# An antibody Fv against the helices and loops of CysL

The surface covered by this antibody Fv includes the target's N-terminal segment, the end of a helix with the loop that follows it, and a second helix near the C-terminus. The target is CysL, a helix-turn-helix transcriptional regulator from Burkholderiaceae, and the sequence shown may be just one domain of it. Every structure here is computed, and so is every gain, loss or neutral effect.

Target: MMTPLNWDLCRTFLAVLTEGSLSGAARALGITQPTVGRHIASLEAVLGQTLFTRSQTGLLPTDAAASLRVVTRV

Starting design: VH: QVQLQQSGPELVRPGVSVKISCKGSGYTIKEYGMHWVKQSHAESLEWIGVILGALDWTNYNQKFKDKATMTVDISSSTAYLELARLTSEDSAIYYCARVDEKSKAFAYWGQGTLVTVSS VL: DIVMTQTPKFLLVSAGDKVTITCKASQSVSNLLTWYQQKPGQSPKLLIYYASNRHTGVPDRFTGSGYGTDFTFTISTVQAEDLAVYFCQQRKSSPLTFGGGTKVEIK

The two are predicted to dock like this:
């Protein structure tokens, strides 16, 4: 039984961090932008932490995202 | 149905440590973040942090980083909060809490654990 | 840290009165603002999430509104069982922070 925190969610998260946008992550992963959005939303829901905020300049990672990056990169 | 059952009240002396438990049922505890919240009095709630057992991931409020240690025992479906070097400032009710997926808000709370540090 | 300033600290009202509680954030939290109710001797209970959405089973008399820094929570017709402390909480950034609470008493 796969957990909600399967490696697909973590991979999507890392791609969004790298690309700086949902659309960039979608292109990098070969999936749709709505799917990227759902993966991030699912990850945020299980953590109870916001990982990205939207600004006029695009997506900004939160401090929670920075700490999560450390454990998901390995 | 999700339920969070906490350990009973603690009366302790200054300088020792205490470890509070929160047993989760009705879901797989390692798959969701377990949050801890301190209530020093009726109008003071403070977020301590969150732990996700599946990734060994924690995110602490820096105010509590040297005071609190969060762990999860997956086999017993129990989360723990350890409070070190207790002082009277640590006397409080401590809650475990989990978010609801739809609201991303604390829909599930333990009943609270009273910690009293005698002076 | 995002400071949540909640006013008033205390309300003494009559059953049937309208209660209005304000929560002000030190920086924008967009709509990531939650309201909780804590009755005496109980754990907090989720009332409103995303600033304005009622949680399942929450009566219509409880409403929330606002965006950014200024948020309002209203009990349209307060009832005796609404005696509680009410808290706002932001979830925009870590650490998650709560307002200082508003104690509502019914005379």
């Amino acid at each position: 039984m796969m957990t909600p925190l399967n490696w697909d969610l973590c991979r999507t998260f890392l791609a969004v961090l790298t690309e700086g946008s949902l659309s960039g992550a979608a292109r990098a992963l070969g999936i749709t932008q709505p799917t990227v959005g759902r993966h991030i939303a699912s990850l945020e829901a299980v953590l109870g932490q916001t990982l990205f905020t939207r600004s006029q300049t695009g997506l900004l990672p939160t401090d929670a995202a920075a700490s999560l990056r450390v454990v998901t990169r390995v | 149905q999700v339920q969070l059952q906490q350990s009973g009240p603690e009366l302790v002396r200054p300088g020792v440590s205490v470890k509070i438990s929160c047993k989760g049922s009705g879901y797989t505890i390692k798959e969701y973040g377990m949050h801890w919240v301190k209530q020093s009095h009726a109008e003071s709630l403070e977020w301590i942090g969150v732990i996700l057992g599946a990734l060994d991931w924690t995110n602490y409020n820096q105010k509590f980083k040297d005071k609190a240690t969060m762990t999860v025992d997956i086999s017993s479906s129990t989360a723990y909060l350890e409070l070190a070097r207790l002082t009277s400032e640590d006397s409080a009710i401590y809650y475990c809490a989990r978010v609801d997926e739809k609201s991303k808000a604390f829909a599930y709370w333990g009943q609270g654990t009273l910690v009293t540090v005698s002076s | 840290d995002i400071v949540m300033t909640q006013t008033p600290k205390f309300l003494l009202v009559s059953a049937g009165d309208k209660v209005t509680i304000t929560c002000k954030a030190s920086q924008s939290v967009s709509n990531l603002l939650t309201w909780y109710q804590q009755k005496p001797g109980q754990s907090p209970k989720l009332l409103i999430y995303y600033a304005s959405n009622r949680h399942t089973g929450v009566p219509d008399r409880f409403t929330g509104s606002g965006y950014g820094t200024d948020f309002t929570f209203t009990i349209s017709t307060v009832q005796a069982e609404d005696l509680a402390v009410y808290f706002c909480q932001q979830r925009k950034s870590s650490p998650l922070t709560f307002g200082g609470g508003t104690k509502v008493e019914i005379k």

Binder residues carry the prefix H: (heavy chain) or L: (light chain), and target residues have none. Numbering is sequential along each chain and follows no antibody scheme.

In the starting model, CDR-H1 hydrogen-bonds to the backbone of V46 and L47. CDR-H2 covers the nonpolar residues L5, L47, L68 and V71, CDR-H3 faces E44, A45 and G48, and CDR-L3 meets T50 and T53. Each variant is made from the best design so far, which at first is the starting design.

## CDR-H2 and the edge of CDR-H3

The first variant combines H:L55→Y, at a CDR-H2 leucine resting against L5, with H:K104→H, at a CDR-H3 lysine that touches A45 and forms a salt bridge with E44. In the model, the pair appears to compromise binding severely, and it is dropped. No reliable bound structure emerges. Tyrosine adds bulk and histidine is shorter and mostly uncharged, but their effects cannot be separated.

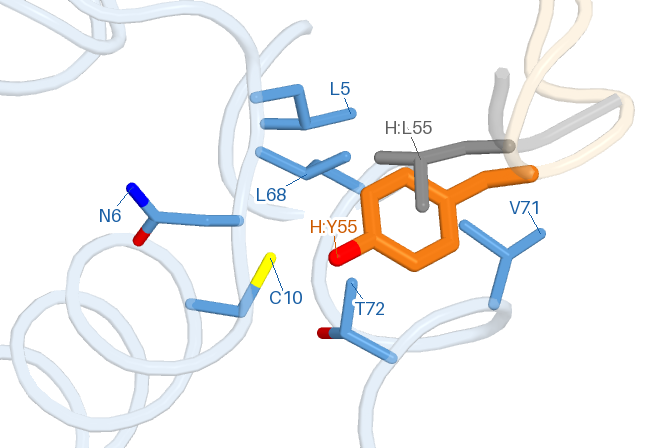
H:L55→Y is shown near L5, L68, V71 and T72, with the old side chain gray, the new one orange and target residues blue. Here and below, any dashes link polar atoms that lie close in one sampled model; only those that persist from model to model count as bonds in the text.

H:A107→L enlarges a CDR-H3 residue that has no lasting contact with the target. With this edit present, the binder's grip is predicted to stay about the same, so alanine remains. Leucine does not engage the target either, and the loss of contact between H:W57 and Q49 has no evident cost.

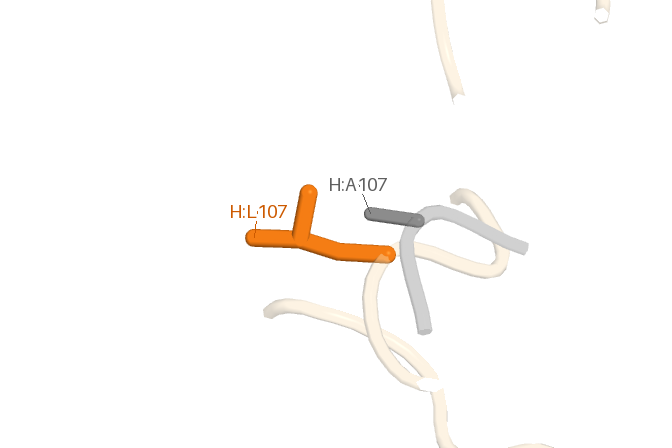
H:A107→L is shown with no target residue near enough to draw.

H:L52→I rearranges a CDR-H2 side chain that lies against L5 and L47. After the edit, the binder is expected to hold the target more loosely than the best design so far does, and leucine stays. The complex cannot be modelled with confidence. Isoleucine is just as nonpolar but branches closer to the backbone, so shape or reach may matter here.

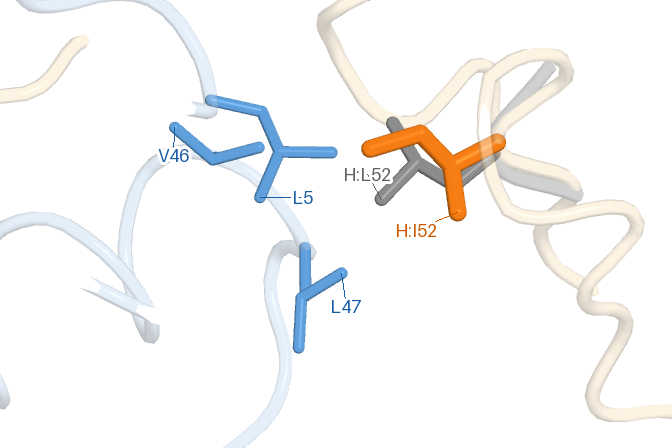
H:L52→I is shown with L5, V46 and L47.

H:V50→L lengthens a CDR-H2 residue that touches Q49. As computed, this appears to compromise binding, and it is not kept. Leucine still meets Q49, while H:W57 no longer does. That same contact disappeared harmlessly with H:A107→L, so it does not by itself explain the decline.

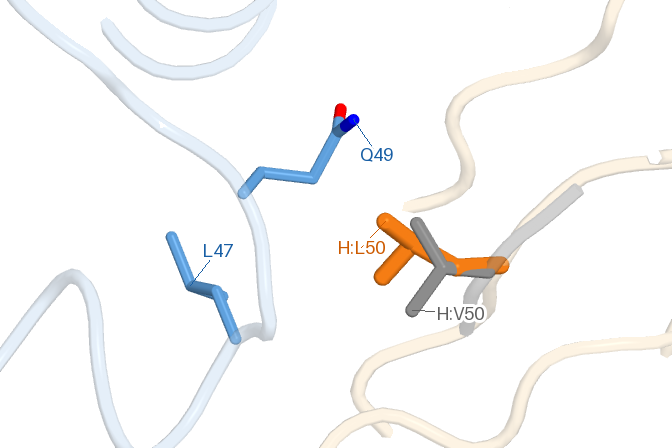
H:V50→L is shown beside L47 and Q49.

H:L52→N puts an amide in place of the leucine next to L5 and L47. With asparagine there, the predicted hold loosens greatly, and the edit is discarded. The binder's placement becomes uncertain. A short polar group is probably a poor partner for leucines, whose side chains cannot replace the hydrogen bonds it would make with water.

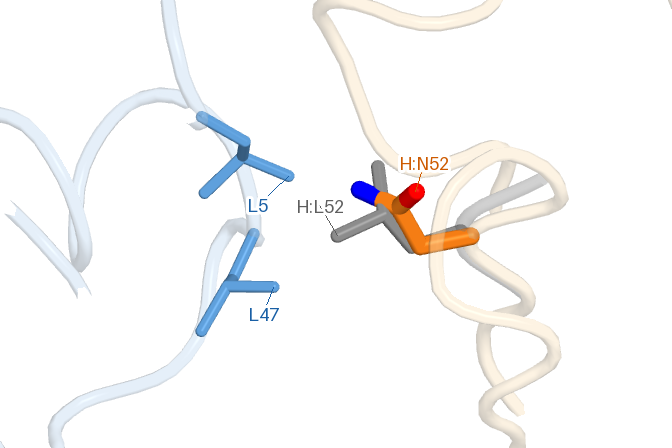
H:L52→N is shown near L5 and L47, with the variant overlaid on the earlier design's pose.

## CDR-H1, CDR-H2 and the target's N-terminus

H:E31→Y replaces a CDR-H1 glutamate touching P4, and in the same variant H:L52→R replaces the leucine against L5 and L47. After these edits, the modelled binder holds on far more loosely than the best design so far, and neither is kept. Again there is no dependable structure to inspect. Burying arginine's charge among leucines would be costly, although the tyrosine may also contribute.

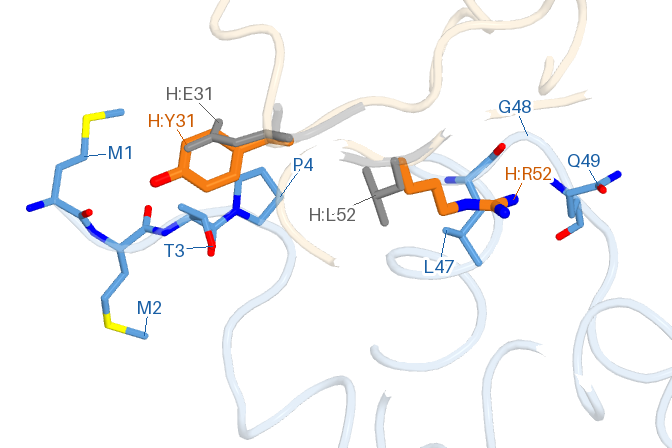
H:E31→Y and H:L52→R are shown with M1 to P4 and L47 to Q49, overlaid on the earlier design's pose.

H:L52→W gives the position beside L5 and L47 a large aromatic ring. In the calculation, it appears to boost binding, and this variant becomes the best design so far. Tryptophan contacts C10, L43, L47 and L68. Nearby, H:K30 gains a hydrogen bond to the M1 backbone and H:L55 settles against M2. The broad indole likely fills a nonpolar recess between the helices that leucine only partly covers and that the shorter isoleucine and asparagine would fill no better.

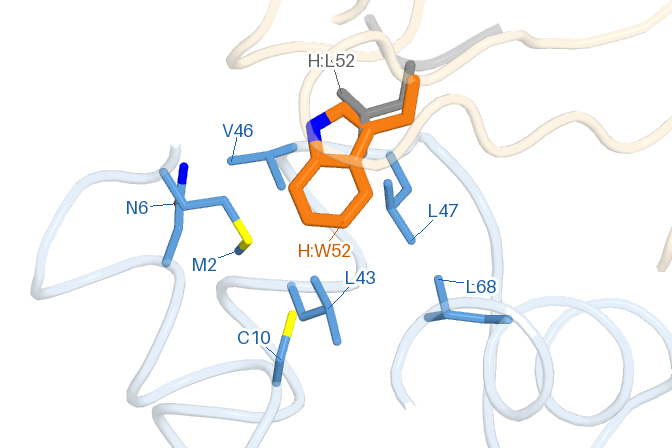
H:L52→W is shown among C10, L43, L47 and L68.

H:A54→Y enlarges a CDR-H2 alanine that only grazes M2. With tyrosine present, the hold is predicted to remain much as it is, and alanine stays. The new side chain lies against T3 and N6 and hydrogen-bonds to the T3 backbone. Contacts with this probably mobile terminus may earn little more than it costs to fix it in place.

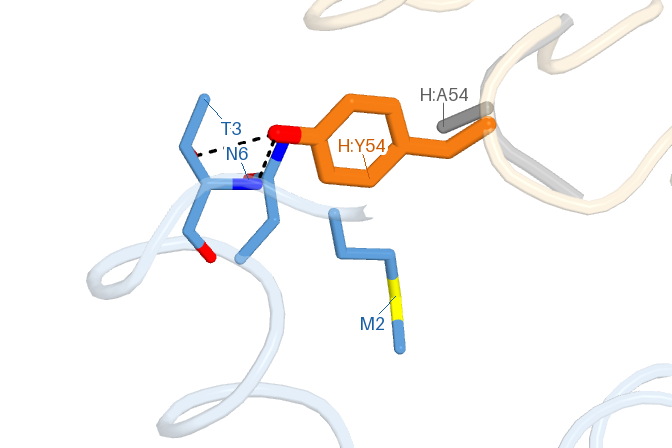
H:A54→Y is shown with M2, T3 and N6.

H:K30→V removes the CDR-H1 lysine that touches M1 and bonds to its backbone. After the edit, the binder is expected to hold on about as tightly as the best design so far, which keeps its lysine. Valine makes no persistent contact with the target, suggesting that the bond to M1 is worth little.

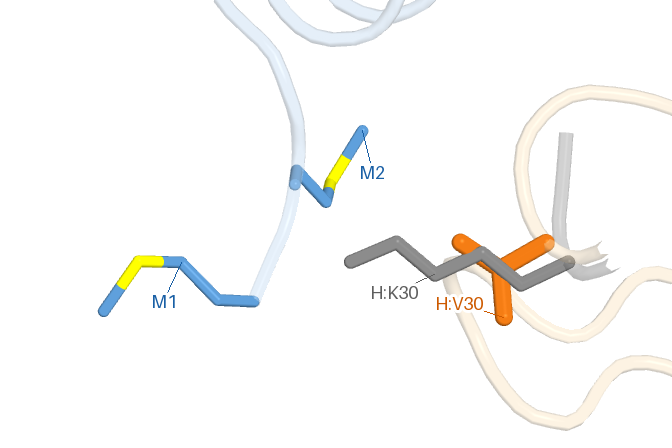
H:K30→V is shown near M1 and M2.

## Around the helix end and the Q49 loop

H:K104→R exchanges one positive side chain for another. In the current model, the lysine touches A45 but lacks its starting salt bridge. The edit appears neutral for predicted binding and is not adopted. Arginine keeps the A45 contact and pairs with E44, but water may compete well for charges at this rim of the interface.

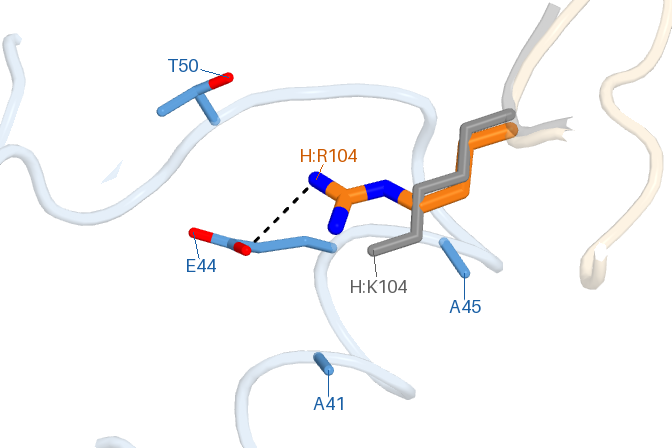
H:K104→R is shown with A41, E44, A45 and T50.

L:L96→A shortens a CDR-L3 leucine that brushes G48 and Q49. With alanine present, the computed hold is about unchanged, and leucine is retained. Alanine is out of steady contact, while L:R91 gains a hydrogen bond to the G48 backbone and H:W57 rests against S67. The leucine's light touch seems dispensable.

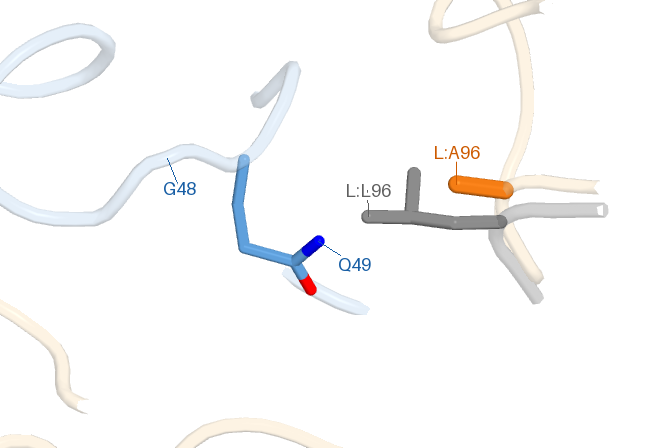
L:L96→A is shown near G48 and Q49.

H:V99→S places a small hydroxyl-bearing residue in CDR-H3, where valine lies against G48. After the edit, the binder is predicted to hold on more tightly than the best design so far, and serine is carried forward alongside H:W52. It hydrogen-bonds to the A45 backbone, and H:K104 gains contact with A41 and E44. Carbonyls at the end of a helix lack their usual partners within it, so serine probably supplies a donor that valine cannot.

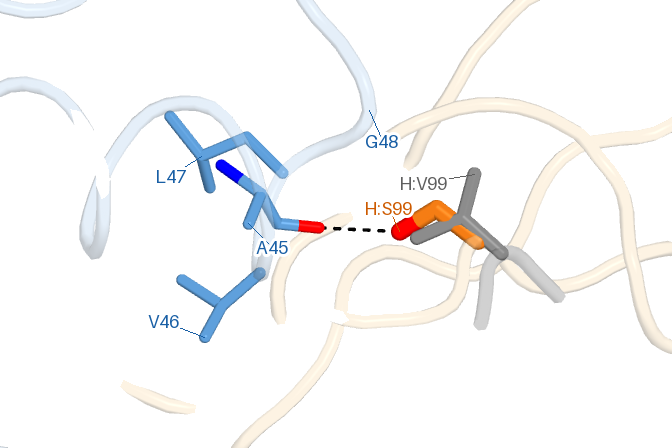
H:V99→S is shown beside A45, V46, L47 and G48.

H:V50→I adds a carbon to the valine next to Q49. In the model, this appears to be neutral for binding, so valine stays. Isoleucine reaches L47 as well as Q49, but H:H35 loses contact with G48 and H:W57 with Q49. The gain and losses may cancel. Neither larger side chain tried here helps, though leucine and isoleucine are tested in different backgrounds.

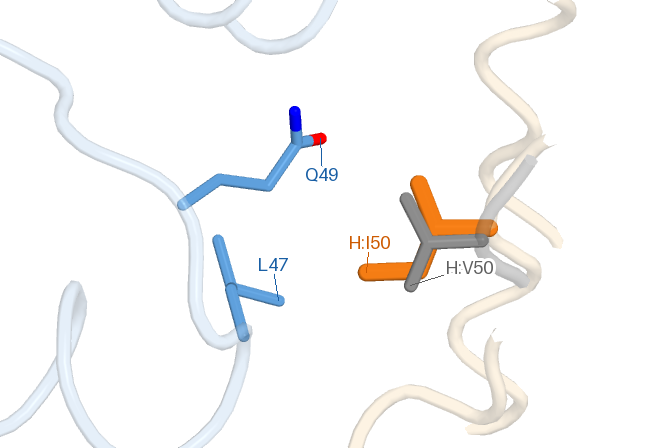
H:V50→I is shown with L47 and Q49.

H:K104→G deletes a side chain that now runs along A41, E44 and A45 and again forms a salt bridge with E44. With glycine there, the hold is still expected to be about the same, and lysine remains. Glycine only skims A45 and G48. H:S99 gains a bond to the V46 backbone, while L:S94 loses one to Q49. Together with the arginine result, this suggests that the salt bridge contributes little overall.

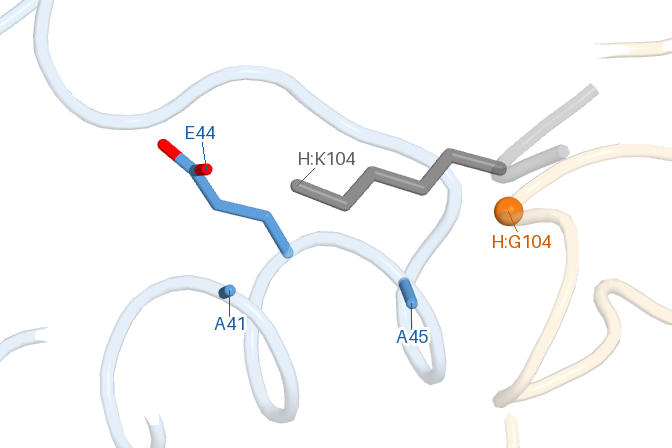
H:K104→G is shown near A41, E44 and A45.

L:S94→A removes the CDR-L3 hydroxyl that hydrogen-bonds to Q49. After the edit, the modelled grip is looser than that of the best design so far, and serine stays. Alanine hardly reaches Q49, and a new backbone hydrogen bond between L:K92 and T50 does not make up the difference. The Q49 amide probably benefits from a polar partner, although H:K104→G loses the same bond without penalty, perhaps through compensation elsewhere.

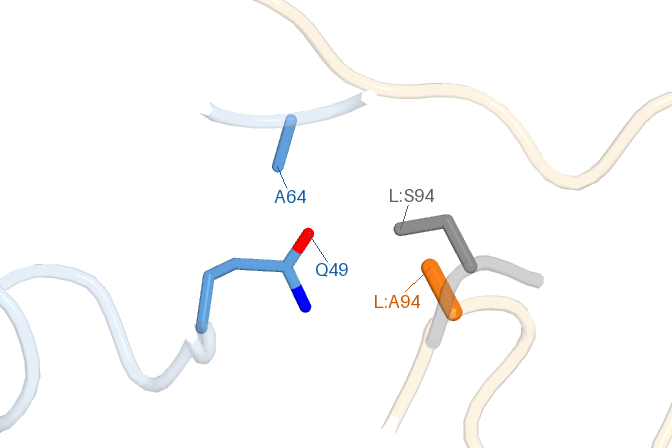
L:S94→A is shown with Q49 and A64.

H:V50→P changes the valine against Q49, and is paired with H:E101→M, at a CDR-H3 glutamate now in marginal contact with S42 and A45. As computed, the pair appears to boost binding, and both edits enter the best design so far. Proline keeps the Q49 contact, while methionine lies against S42 and A45. Proline may stiffen the base of CDR-H2, and methionine may cover the helix more cheaply than a charged group can. Neither is tested alone, so the credit belongs to the pair.

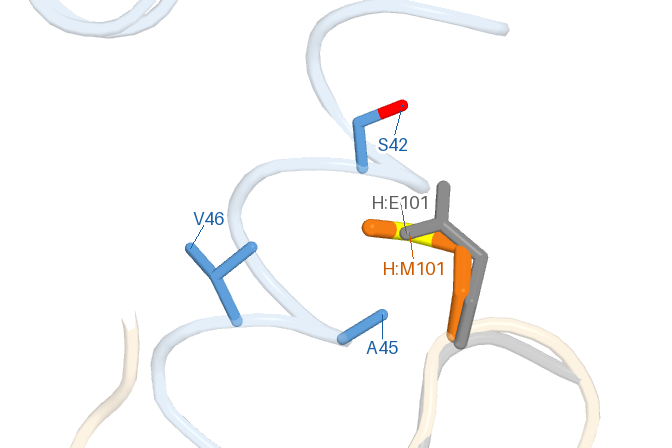
H:E101→M is shown with S42, A45 and V46.

L:L96→F puts an aromatic ring in place of the leucine at the fringe of G48 and Q49. With phenylalanine present, the hold is predicted to loosen, and the edit is set aside. The ring meets Q49, but H:W47 and H:P50 lose contact with it. New contacts from H:E31 to T3, H:H35 to the G48 backbone and H:M101 to V46 do not compensate. Since alanine is tolerated here, crowding around Q49 is a plausible cause.

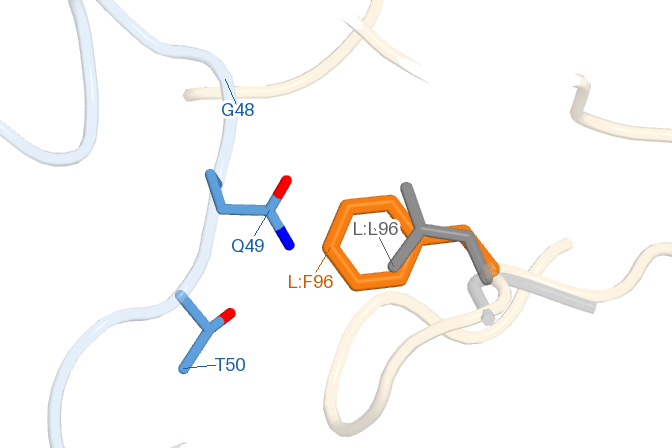
L:L96→F is shown beside G48, Q49 and T50.

H:K104→Y replaces the lysine that spans A41, E44 and A45 and pairs with the E44 charge. After the edit, the binder is expected to hold on more loosely than the best design so far, so lysine is kept. Tyrosine touches E44, A45, G48 and Q49 and hydrogen-bonds to T50, including its backbone, while H:W57 gains contact with S67. These contacts do not explain the decline. Glycine gives up the salt bridge harmlessly, so the difficulty may lie in accommodating a rigid ring.

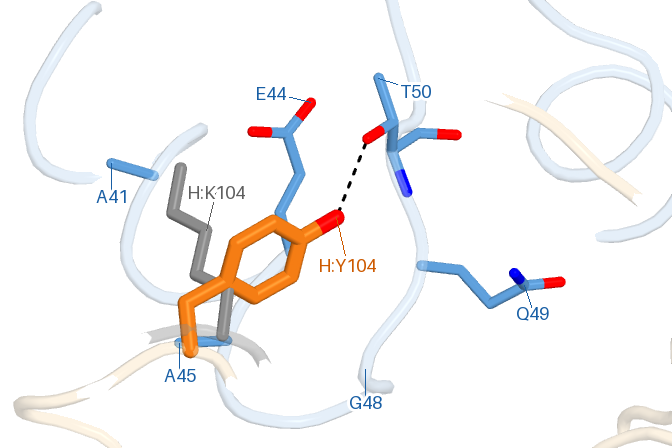
H:K104→Y is shown with E44, A45, G48, Q49 and T50.

## The whole interface

The best design overall carries H:V50→P, H:L52→W, H:V99→S and H:E101→M. It is predicted to bind far better than the starting design, and its interface is modelled with confidence.

Final design: VH: QVQLQQSGPELVRPGVSVKISCKGSGYTIKEYGMHWVKQSHAESLEWIGPIWGALDWTNYNQKFKDKATMTVDISSSTAYLELARLTSEDSAIYYCARSDMKSKAFAYWGQGTLVTVSS VL: DIVMTQTPKFLLVSAGDKVTITCKASQSVSNLLTWYQQKPGQSPKLLIYYASNRHTGVPDRFTGSGYGTDFTFTISTVQAEDLAVYFCQQRKSSPLTFGGGTKVEIK

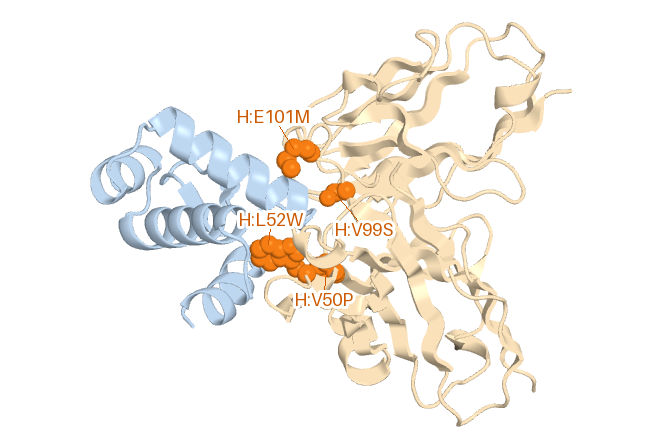
The final complex is shown with the target pale blue, the binder pale orange and the side chains that differ from the start as orange spheres.

The predictions favor a large aromatic side chain at H:52 to cover C10, L43, L47 and L68, with H:L55 and H:W57 extending the nonpolar contact toward V71. At the helix end, they favor a small hydrogen-bond donor at H:99 for the A45 backbone, alongside the bonds from H:G33 to V46 and H:H35 to L47, which no edit tests directly. Q49 appears to suit compact neighbors and polar partners such as L:S94 and H:N59. Proline at H:50 and methionine at H:101 are favored as a pair.

Extra contacts with the N-terminus and a salt bridge to E44 bring little predicted benefit. The substitutions to avoid are isoleucine or small polar residues at H:52 (and probably charged ones), leucine at H:50, removal of the L:94 hydroxyl, and aromatic rings at L:96 or H:104 beside the Q49 loop.